Student: What is the starting design, and how does it sit on its target?

The target, a bacterial YcfA family protein: MPNRHPLTLKDFIKKLKKFGVVSMARSRGKGSEIILLKPDSEGSTKGAQYPIKNHGKKTTIHVPVIKAALRRFDINEDEFWN

The starting antibody Fv: VH: EVQLVESGGGLVQPGGSLRLSCAASGFTISDDYMSWVRQAPGKGLEWVSVISDDGSTYYADSVKGRFTISRHNSKNTLYLQMNSLRAEDTAVYYCARLDPAAFVWGQGTTVTVSS VL: DIVMTQSPSFLSASVGDRVTITCRASQGDDGYLAWYQQKPGKAPKLLIYADFRLRSGVPSRFSGSGSGTEFTLTISSLQPEDFATYYCQQLDLDNQITFGQGTKLEIK

Structure prediction before any mutation:
Amino acid sequence: MPNRHPLTLKDFIKKLKKFGVVSMARSRGKGSEIILLKPDSEGSTKGAQYPIKNHGKKTTIHVPVIKAALRRFDINEDEFWN
Amino acid sequence: EVQLVESGGGLVQPGGSLRLSCAASGFTISDDYMSWVRQAPGKGLEWVSVISDDGSTYYADSVKGRFTISRHNSKNTLYLQMNSLRAEDTAVYYCARLDPAAFVWGQGTTVTVSS
Amino acid sequence: DIVMTQSPSFLSASVGDRVTITCRASQGDDGYLAWYQQKPGKAPKLLIYADFRLRSGVPSRFSGSGSGTEFTLTISSLQPEDFATYYCQQLDLDNQITFGQGTKLEIK
């Protein structure tokens, strides 16, 4: 799609909120890993997960990583980018 | 069903110590961020401490050096060791599980620090 | 540190009214905002998580909205059981947890 492009970590997380995906930071500060989670039920910390390196909220998330994460969460790419 | 049951609150003199316990059921506490949050009489909610899934611990400035959060994984139990207690530590203490992006709360245990 | 400021601190309203409570963050728009209801002598109860998602079992008259530095909790038609104190809470991407000071809602 012509409009598919890299996102900042902040913007990626913001877009994912609409699809029921939340982040679970594993440690404080930059240089840590954020675990993206689509809970299998409300109130659960279990479900599909995708790890993202956190170099700060402006970290660039490139299109191949975005596609892989969307696939892990069973999110339609056209719906995500719309 | 997720349940959190706090215990160990009571009346203690300034300078004393207490250990709070939080028995968890319906989940494994070592998989999650676990917190203590307190509420002084007539006041708002104040975060106290967290232990992450990897065992890292963090504290509010008001309790650093005096309080220690820990867990016993085989007992599925969270602890708060409170030393050098002060009158301003008087509060209801809640055990809370971080349910991605929000807390799920126990019922609380009351700590009163008074001469 | 992020400061969460709620407005109003106190609100009196009638059954059937639409009520809006606002939470403003001193710094914007990373992480997650939650809303809690607390009745006297009880633990806080989660209403809204991840900015706008309604917790199961919470009546649909409750809704959350907003992003960045400004968030709102709306009760579309106030009921007598909604008398409580309401708190917002932010969890940022560095796992820092901050509560608003609370809004006491009384029913006329």

Tutor: All structures and outcomes here are computed, by comparing predicted interfaces, rather than measured. Numbering runs sequentially along each chain, and residues without VH or VL belong to the target.

VL covers a lysine-rich helix: VL Asp29 forms a salt bridge with Lys14, VL Asp51 forms one with Lys17, and VL Tyr32 lies against Lys17, Val22 and Ser23. VH Tyr33 meets the loop at Ala25 and Arg26, while VL Tyr49 and VL Arg55 flank Glu42 on another loop.

Student: What does the first step, VH Asp32Tyr/VL Asp30Ser, do?

Tutor: It is expected to be a stronger binder and becomes the running best. In CDR-H1, the tyrosine rests on Thr45, which aspartate only grazed, while the CDR-L1 serine largely lets go of Lys57. VL Tyr49 gains a hydrogen bond to Glu42, and the Lys14 bridge disappears. The ring's extra surface may help, but neither mutation is tested alone.

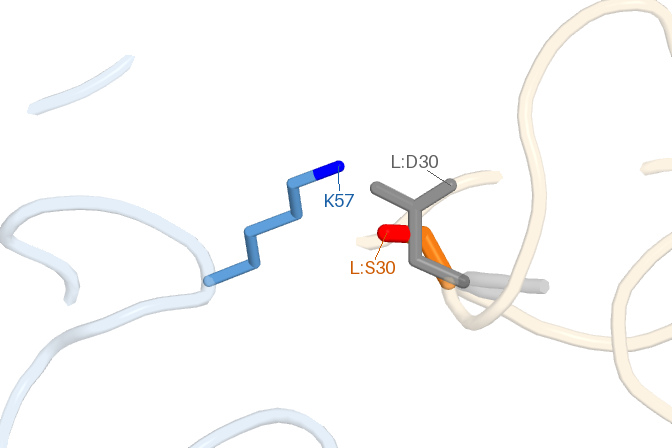
VL Asp30Ser beside Lys57, with the old side chain gray, the new one orange and target residues blue. Each close-up shows one of several predicted models, with close polar atoms joined by dashes; the text goes by what most predictions agree on, which may be fewer bonds.

Student: And VL Phe52Ser/VL Ile97Val?

Tutor: That ranks far lower, with no reliable binding pose. VL Phe52 in CDR-L2 lies against Lys17 and Lys18, and serine probably cannot cover their hydrocarbon stems. VL Ile97 only brushes Arg28.

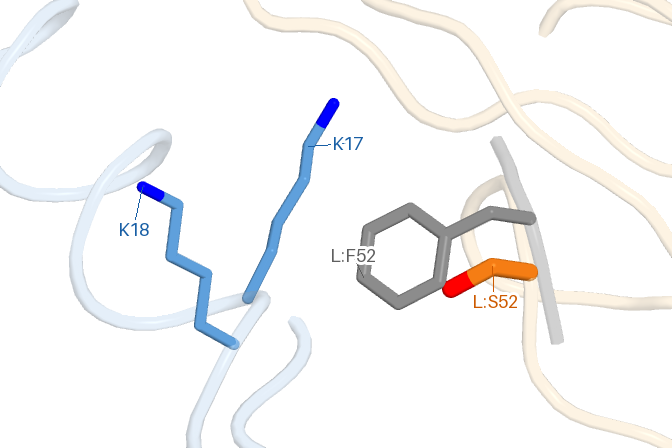
VL Phe52Ser with Lys17 and Lys18.

Student: What about VL Tyr49Asn/VL Leu91Glu?

Tutor: It underperforms badly in silico, and its placement is uncertain. The framework tyrosine stacks against Glu42 and hydrogen-bonds to it; asparagine may fall short. VL Leu91 has no lasting target contact, though a charge there could disturb CDR-L3.

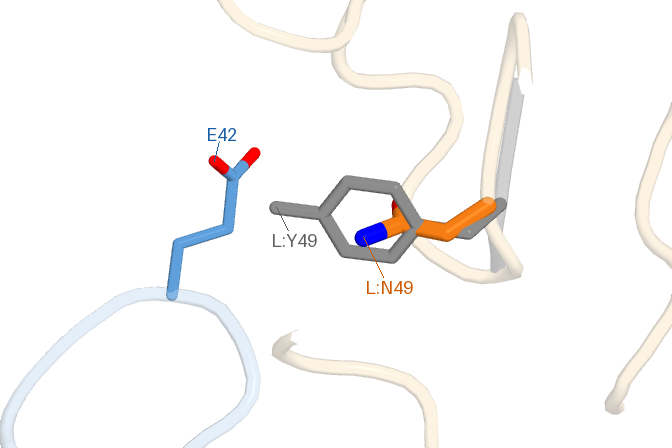
VL Tyr49Asn near Glu42, laid onto the earlier design's pose.

Student: How does VH Asp99Ser/VL Phe52Leu fare?

Tutor: A much weaker binder is expected, without a dependable pose. VH Asp99 in CDR-H3 sits against Gly43. Leucine keeps VL position 52 hydrophobic, so the flat ring itself may matter, though the VH mutation could be responsible.

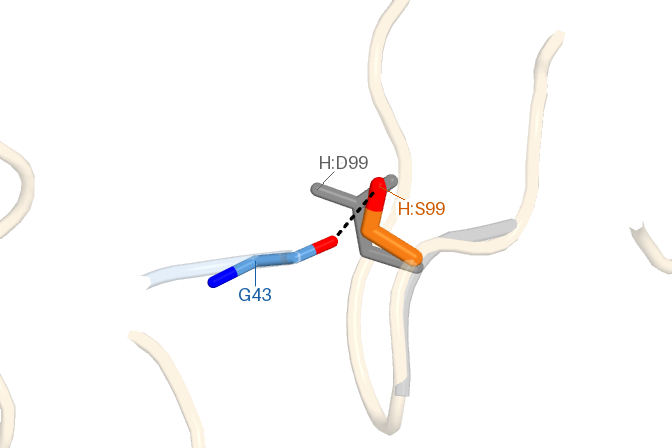
VH Asp99Ser with Gly43.

Student: And VH Leu98Phe/VL Tyr49Gln?

Tutor: The pair ranks far lower and has no clear docking position. Glutamine can hydrogen-bond but lacks tyrosine's broad face for Glu42. VH Leu98 makes no regular target contact here, yet added bulk might shift CDR-H3.

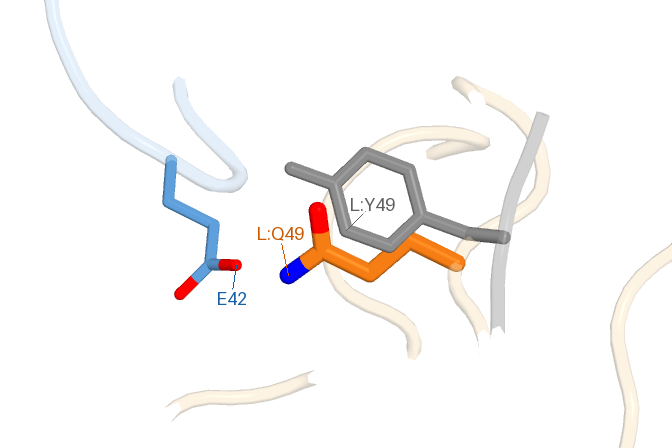
VL Tyr49Gln near Glu42, laid onto the earlier design's pose.

Student: What happens with VL Asp51Leu/VL Asp94His?

Tutor: It heavily underperforms in silico, leaving the pose unresolved. Leucine cannot keep the Lys17 salt bridge, and VL Asp94 normally touches Gly29 and hydrogen-bonds to Asn54. Removing two acids probably suits this basic surface poorly.

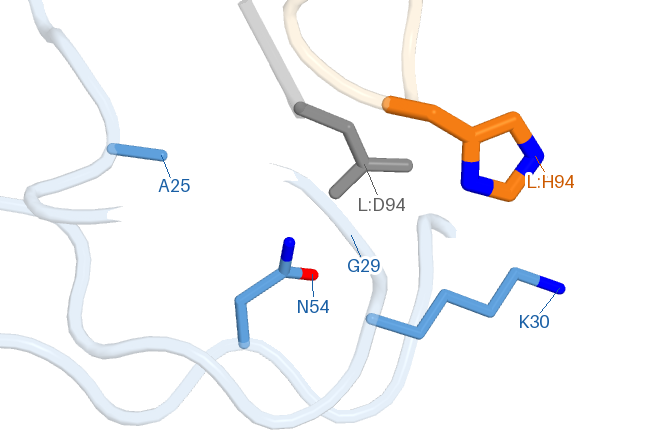
VL Asp94His with Ala25, Gly29, Lys30 and Asn54, laid onto the earlier design's pose.

Student: And with VH Tyr58Asp/VL Asn95Gly?

Tutor: Predicted binding is much weaker, and no trustworthy pose emerges. VH Tyr58 in CDR-H2 leans on Arg28, and VL Asn95 hydrogen-bonds to the Ala25 backbone. Both replacements are smaller, so a favorable charge near Arg28 may not offset the lost contact.

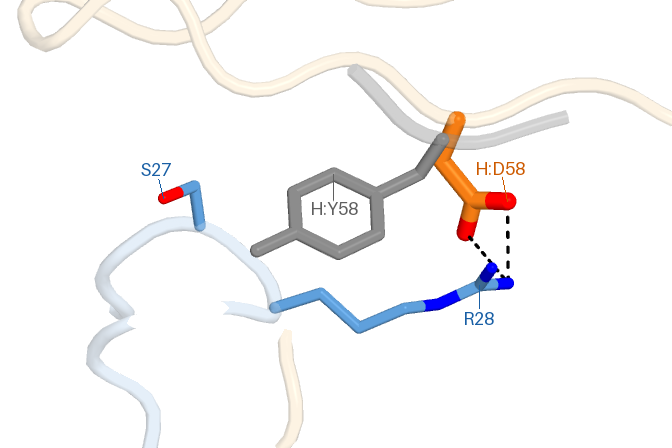
VH Tyr58Asp with Ser27 and Arg28.

Student: What does VH Tyr33Phe/VH Ala101Gly do?

Tutor: It ranks lower. Without the hydroxyl, the ring loses its hydrogen bonds to the backbone of Ala25 and Arg26 and only skims that loop, a plausible cause. Glycine also gives up a faint touch on Val22.

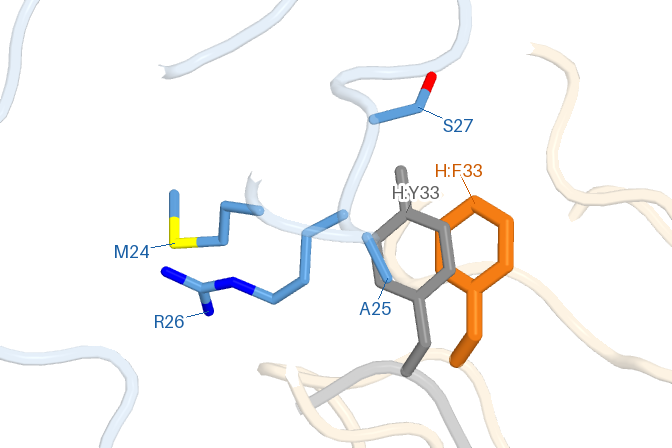
VH Tyr33Phe with Met24, Ala25, Arg26 and Ser27.

Student: How about VH Asp99Gly/VH Ala102Ser?

Tutor: This falls far lower in rank, with no credible pose. Glycine removes the side chain beside Gly43 and may loosen CDR-H3. VH Ala102 has no stable target contact to lose.

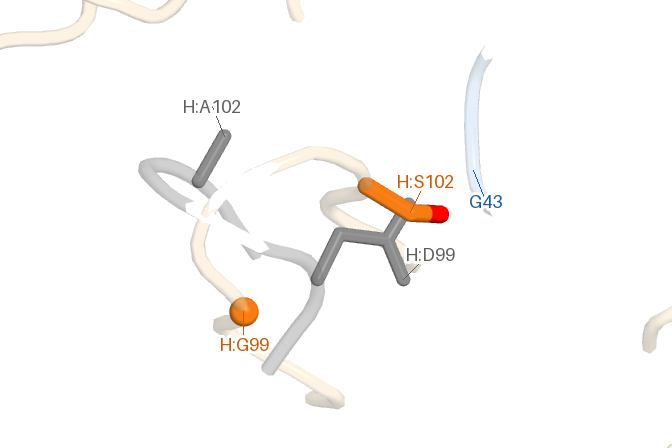
VH Asp99Gly/VH Ala102Ser with Gly43.

Student: And VL Tyr49Ala/VL Arg55Lys?

Tutor: Expect a far weaker binder, which the model cannot place reliably. Both original residues hold Glu42, one by a hydrogen bond and one by a salt bridge. Lysine keeps the charge, but alanine removes the ring, as every variant at VL position 49 has done.

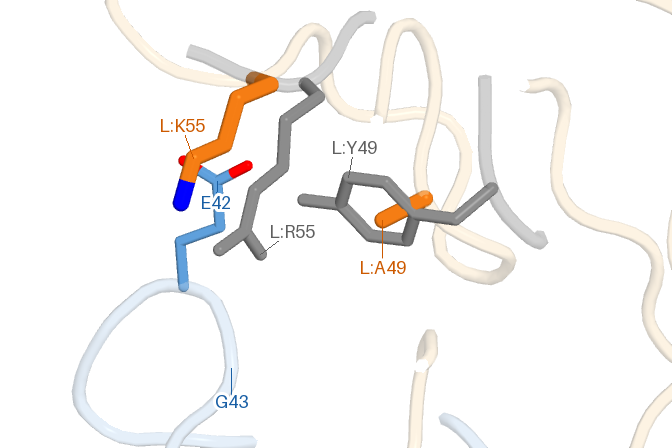
VL Tyr49Ala/VL Arg55Lys with Glu42 and Gly43.

Student: What comes of VL Tyr32His/VL Asp94Trp?

Tutor: It underperforms by a wide margin in silico, and the pose is in doubt. VL Tyr32 spans Ile13, Lys17, Val22 and Ser23, hydrogen-bonding to Ser23, and histidine may be too short for that. Tryptophan also replaces Asn54's acidic partner with bulk.

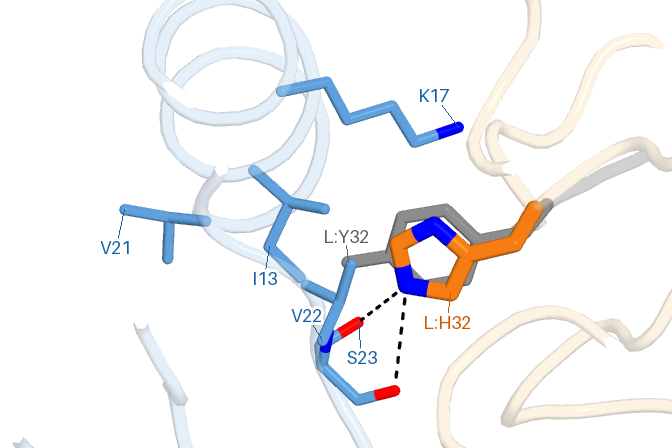
VL Tyr32His with Ile13, Lys17, Val21, Val22 and Ser23.

Student: And VL Arg53Met/VL Asn95Lys?

Tutor: It ranks much lower, without a convincing pose. VL Arg53 donates hydrogen bonds to the backbone of Lys17 and Lys18 near the helix end, which methionine's side chain cannot do. Lysine also displaces the amide that bonds to Ala25.

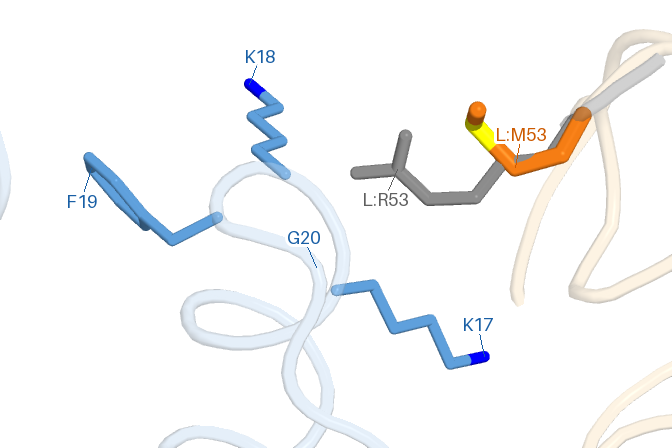
VL Arg53Met with Lys17, Lys18, Phe19 and Gly20, laid onto the earlier design's pose.

Student: What about VH Ile29Phe/VL Gly31Asp?

Tutor: It outperforms the running best in silico and replaces it. VL Asp31 keeps glycine's backbone hydrogen bond to Lys17, adds packing against Ile13 and forms a salt bridge with Lys57. Elsewhere, VH Tyr58 gains a hydrogen bond to Ser27 and VL Tyr32 loses one to Ser23. The new bridge is a likely explanation, though VH position 29, off the interface with either residue, could act indirectly.

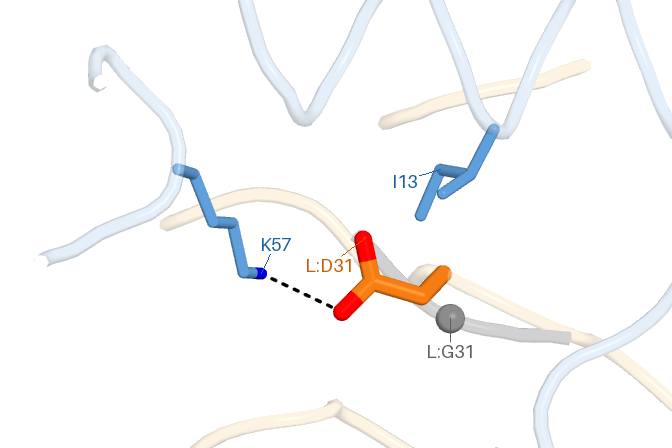
VL Gly31Asp with Ile13 and Lys57.

Student: And VH Phe103Leu/VL Leu33Ile?

Tutor: It ranks about level, so the running best stays. Neither position contacts the target consistently, before or after. VL Tyr32 regains its Ser23 bond while VH Tyr58 loses Ser27, shifts that may cancel.

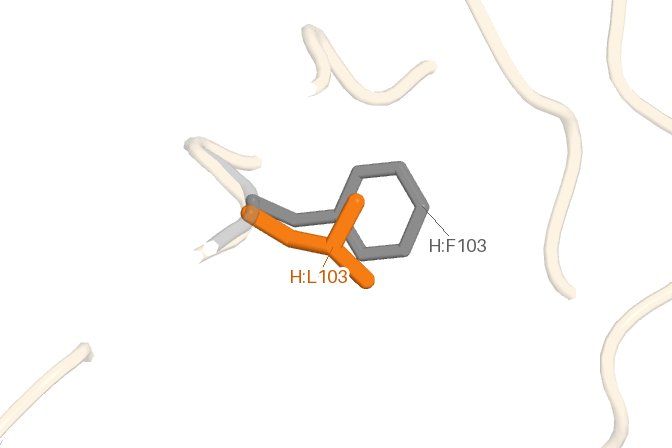
VH Phe103Leu, with no target residue close enough to draw.

Student: How does VL Gln96Arg/VL Ile97Val do?

Tutor: Predicted binding is essentially unchanged, and the pair is not kept. These CDR-L3 positions make no lasting target contact either way. Contacts with Ser27 and Lys10 slip elsewhere, at no evident cost.

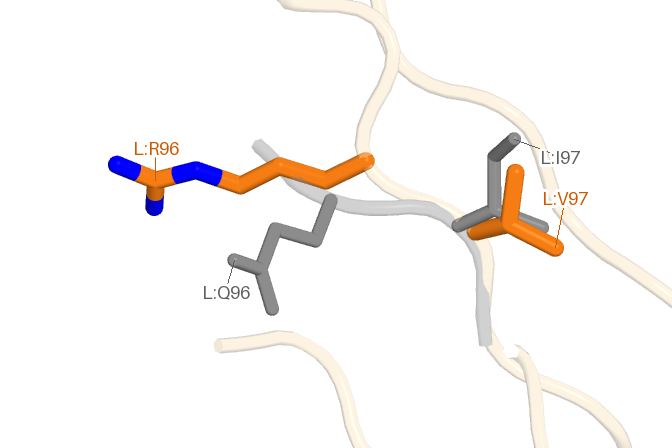
VL Gln96Arg/VL Ile97Val, with no target residue close enough to draw.

Student: And VL Leu33Ile/VL Ile97Val together?

Tutor: They underperform in silico, although each appeared in a neutral pair. Neither engages the target, so direct contacts do not explain it. VH Pro100 loses its packing on Leu37, and VL Asp31 its packing on Lys57, perhaps through small loop movements.

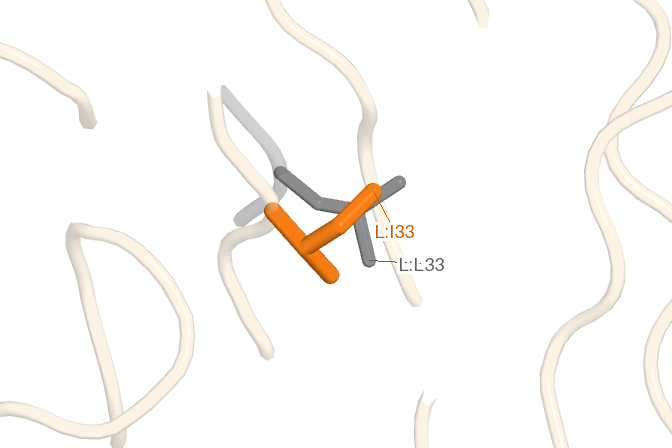
VL Leu33Ile, with no target residue close enough to draw.

Student: What does VH Tyr33Arg/VL Ser56Thr do?

Tutor: It is expected to be a weaker binder. Threonine preserves serine's hydrogen bonds to Glu42. Arginine still touches Ala25 but loses the backbone hydrogen bond and the packing on Arg26. As with phenylalanine, the missing bond may be the cost.

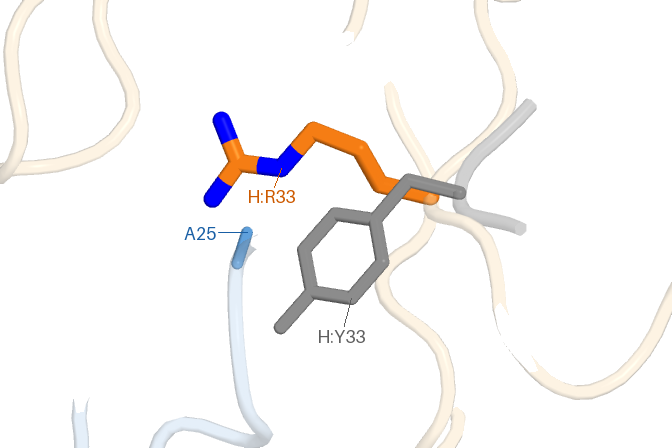
VH Tyr33Arg with Ala25, the old binder laid onto the new pose.

Student: Which design comes out best overall?

Tutor: The one carrying VH Ile29Phe/VH Asp32Tyr/VL Asp30Ser/VL Gly31Asp. It ranks far higher than the start, with moderate confidence in its predicted interface.

Its sequence: VH: EVQLVESGGGLVQPGGSLRLSCAASGFTFSDYYMSWVRQAPGKGLEWVSVISDDGSTYYADSVKGRFTISRHNSKNTLYLQMNSLRAEDTAVYYCARLDPAAFVWGQGTTVTVSS VL: DIVMTQSPSFLSASVGDRVTITCRASQGDSDYLAWYQQKPGKAPKLLIYADFRLRSGVPSRFSGSGSGTEFTLTISSLQPEDFATYYCQQLDLDNQITFGQGTKLEIK

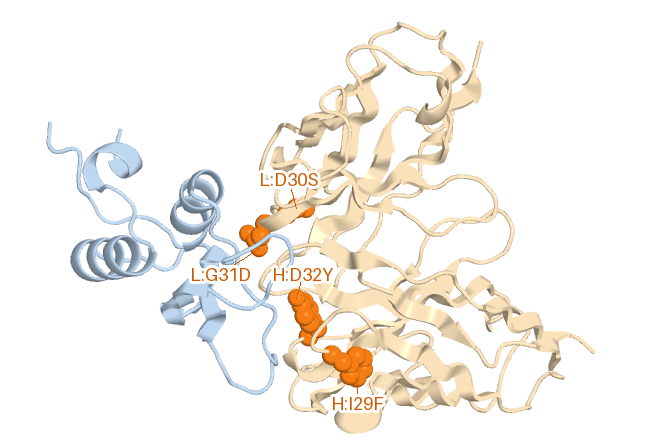
The whole final complex, target pale blue and binder pale orange, with side chains that differ from the start as orange spheres.

Student: So what does this target want from a binder?

Tutor: The predictions favor acids facing its lysines: VL Asp29 at Lys10, VL Asp31 at Lys57, VL Asp51 at Lys17 and VH Asp31 at Lys46. They favor aromatic rings along the helix, VL Tyr32 and VL Phe52, and tyrosines on the loops, VH Tyr32 at Thr45 and VH Tyr33 bonding to the Ala25 backbone. Glu42 is best met by VL Tyr49, VL Arg55 and a small hydroxyl at VL position 56, and the helix end by a donor like VL Arg53.

They disfavor shrinking the contacting rings, dropping the VH Tyr33 hydroxyl, or replacing VL Asp51, VL Asp94 or VH Asp99. Even conservative mutations away from the interface can cost something in combination. Since every step pairs two mutations, each single-residue preference remains an inference.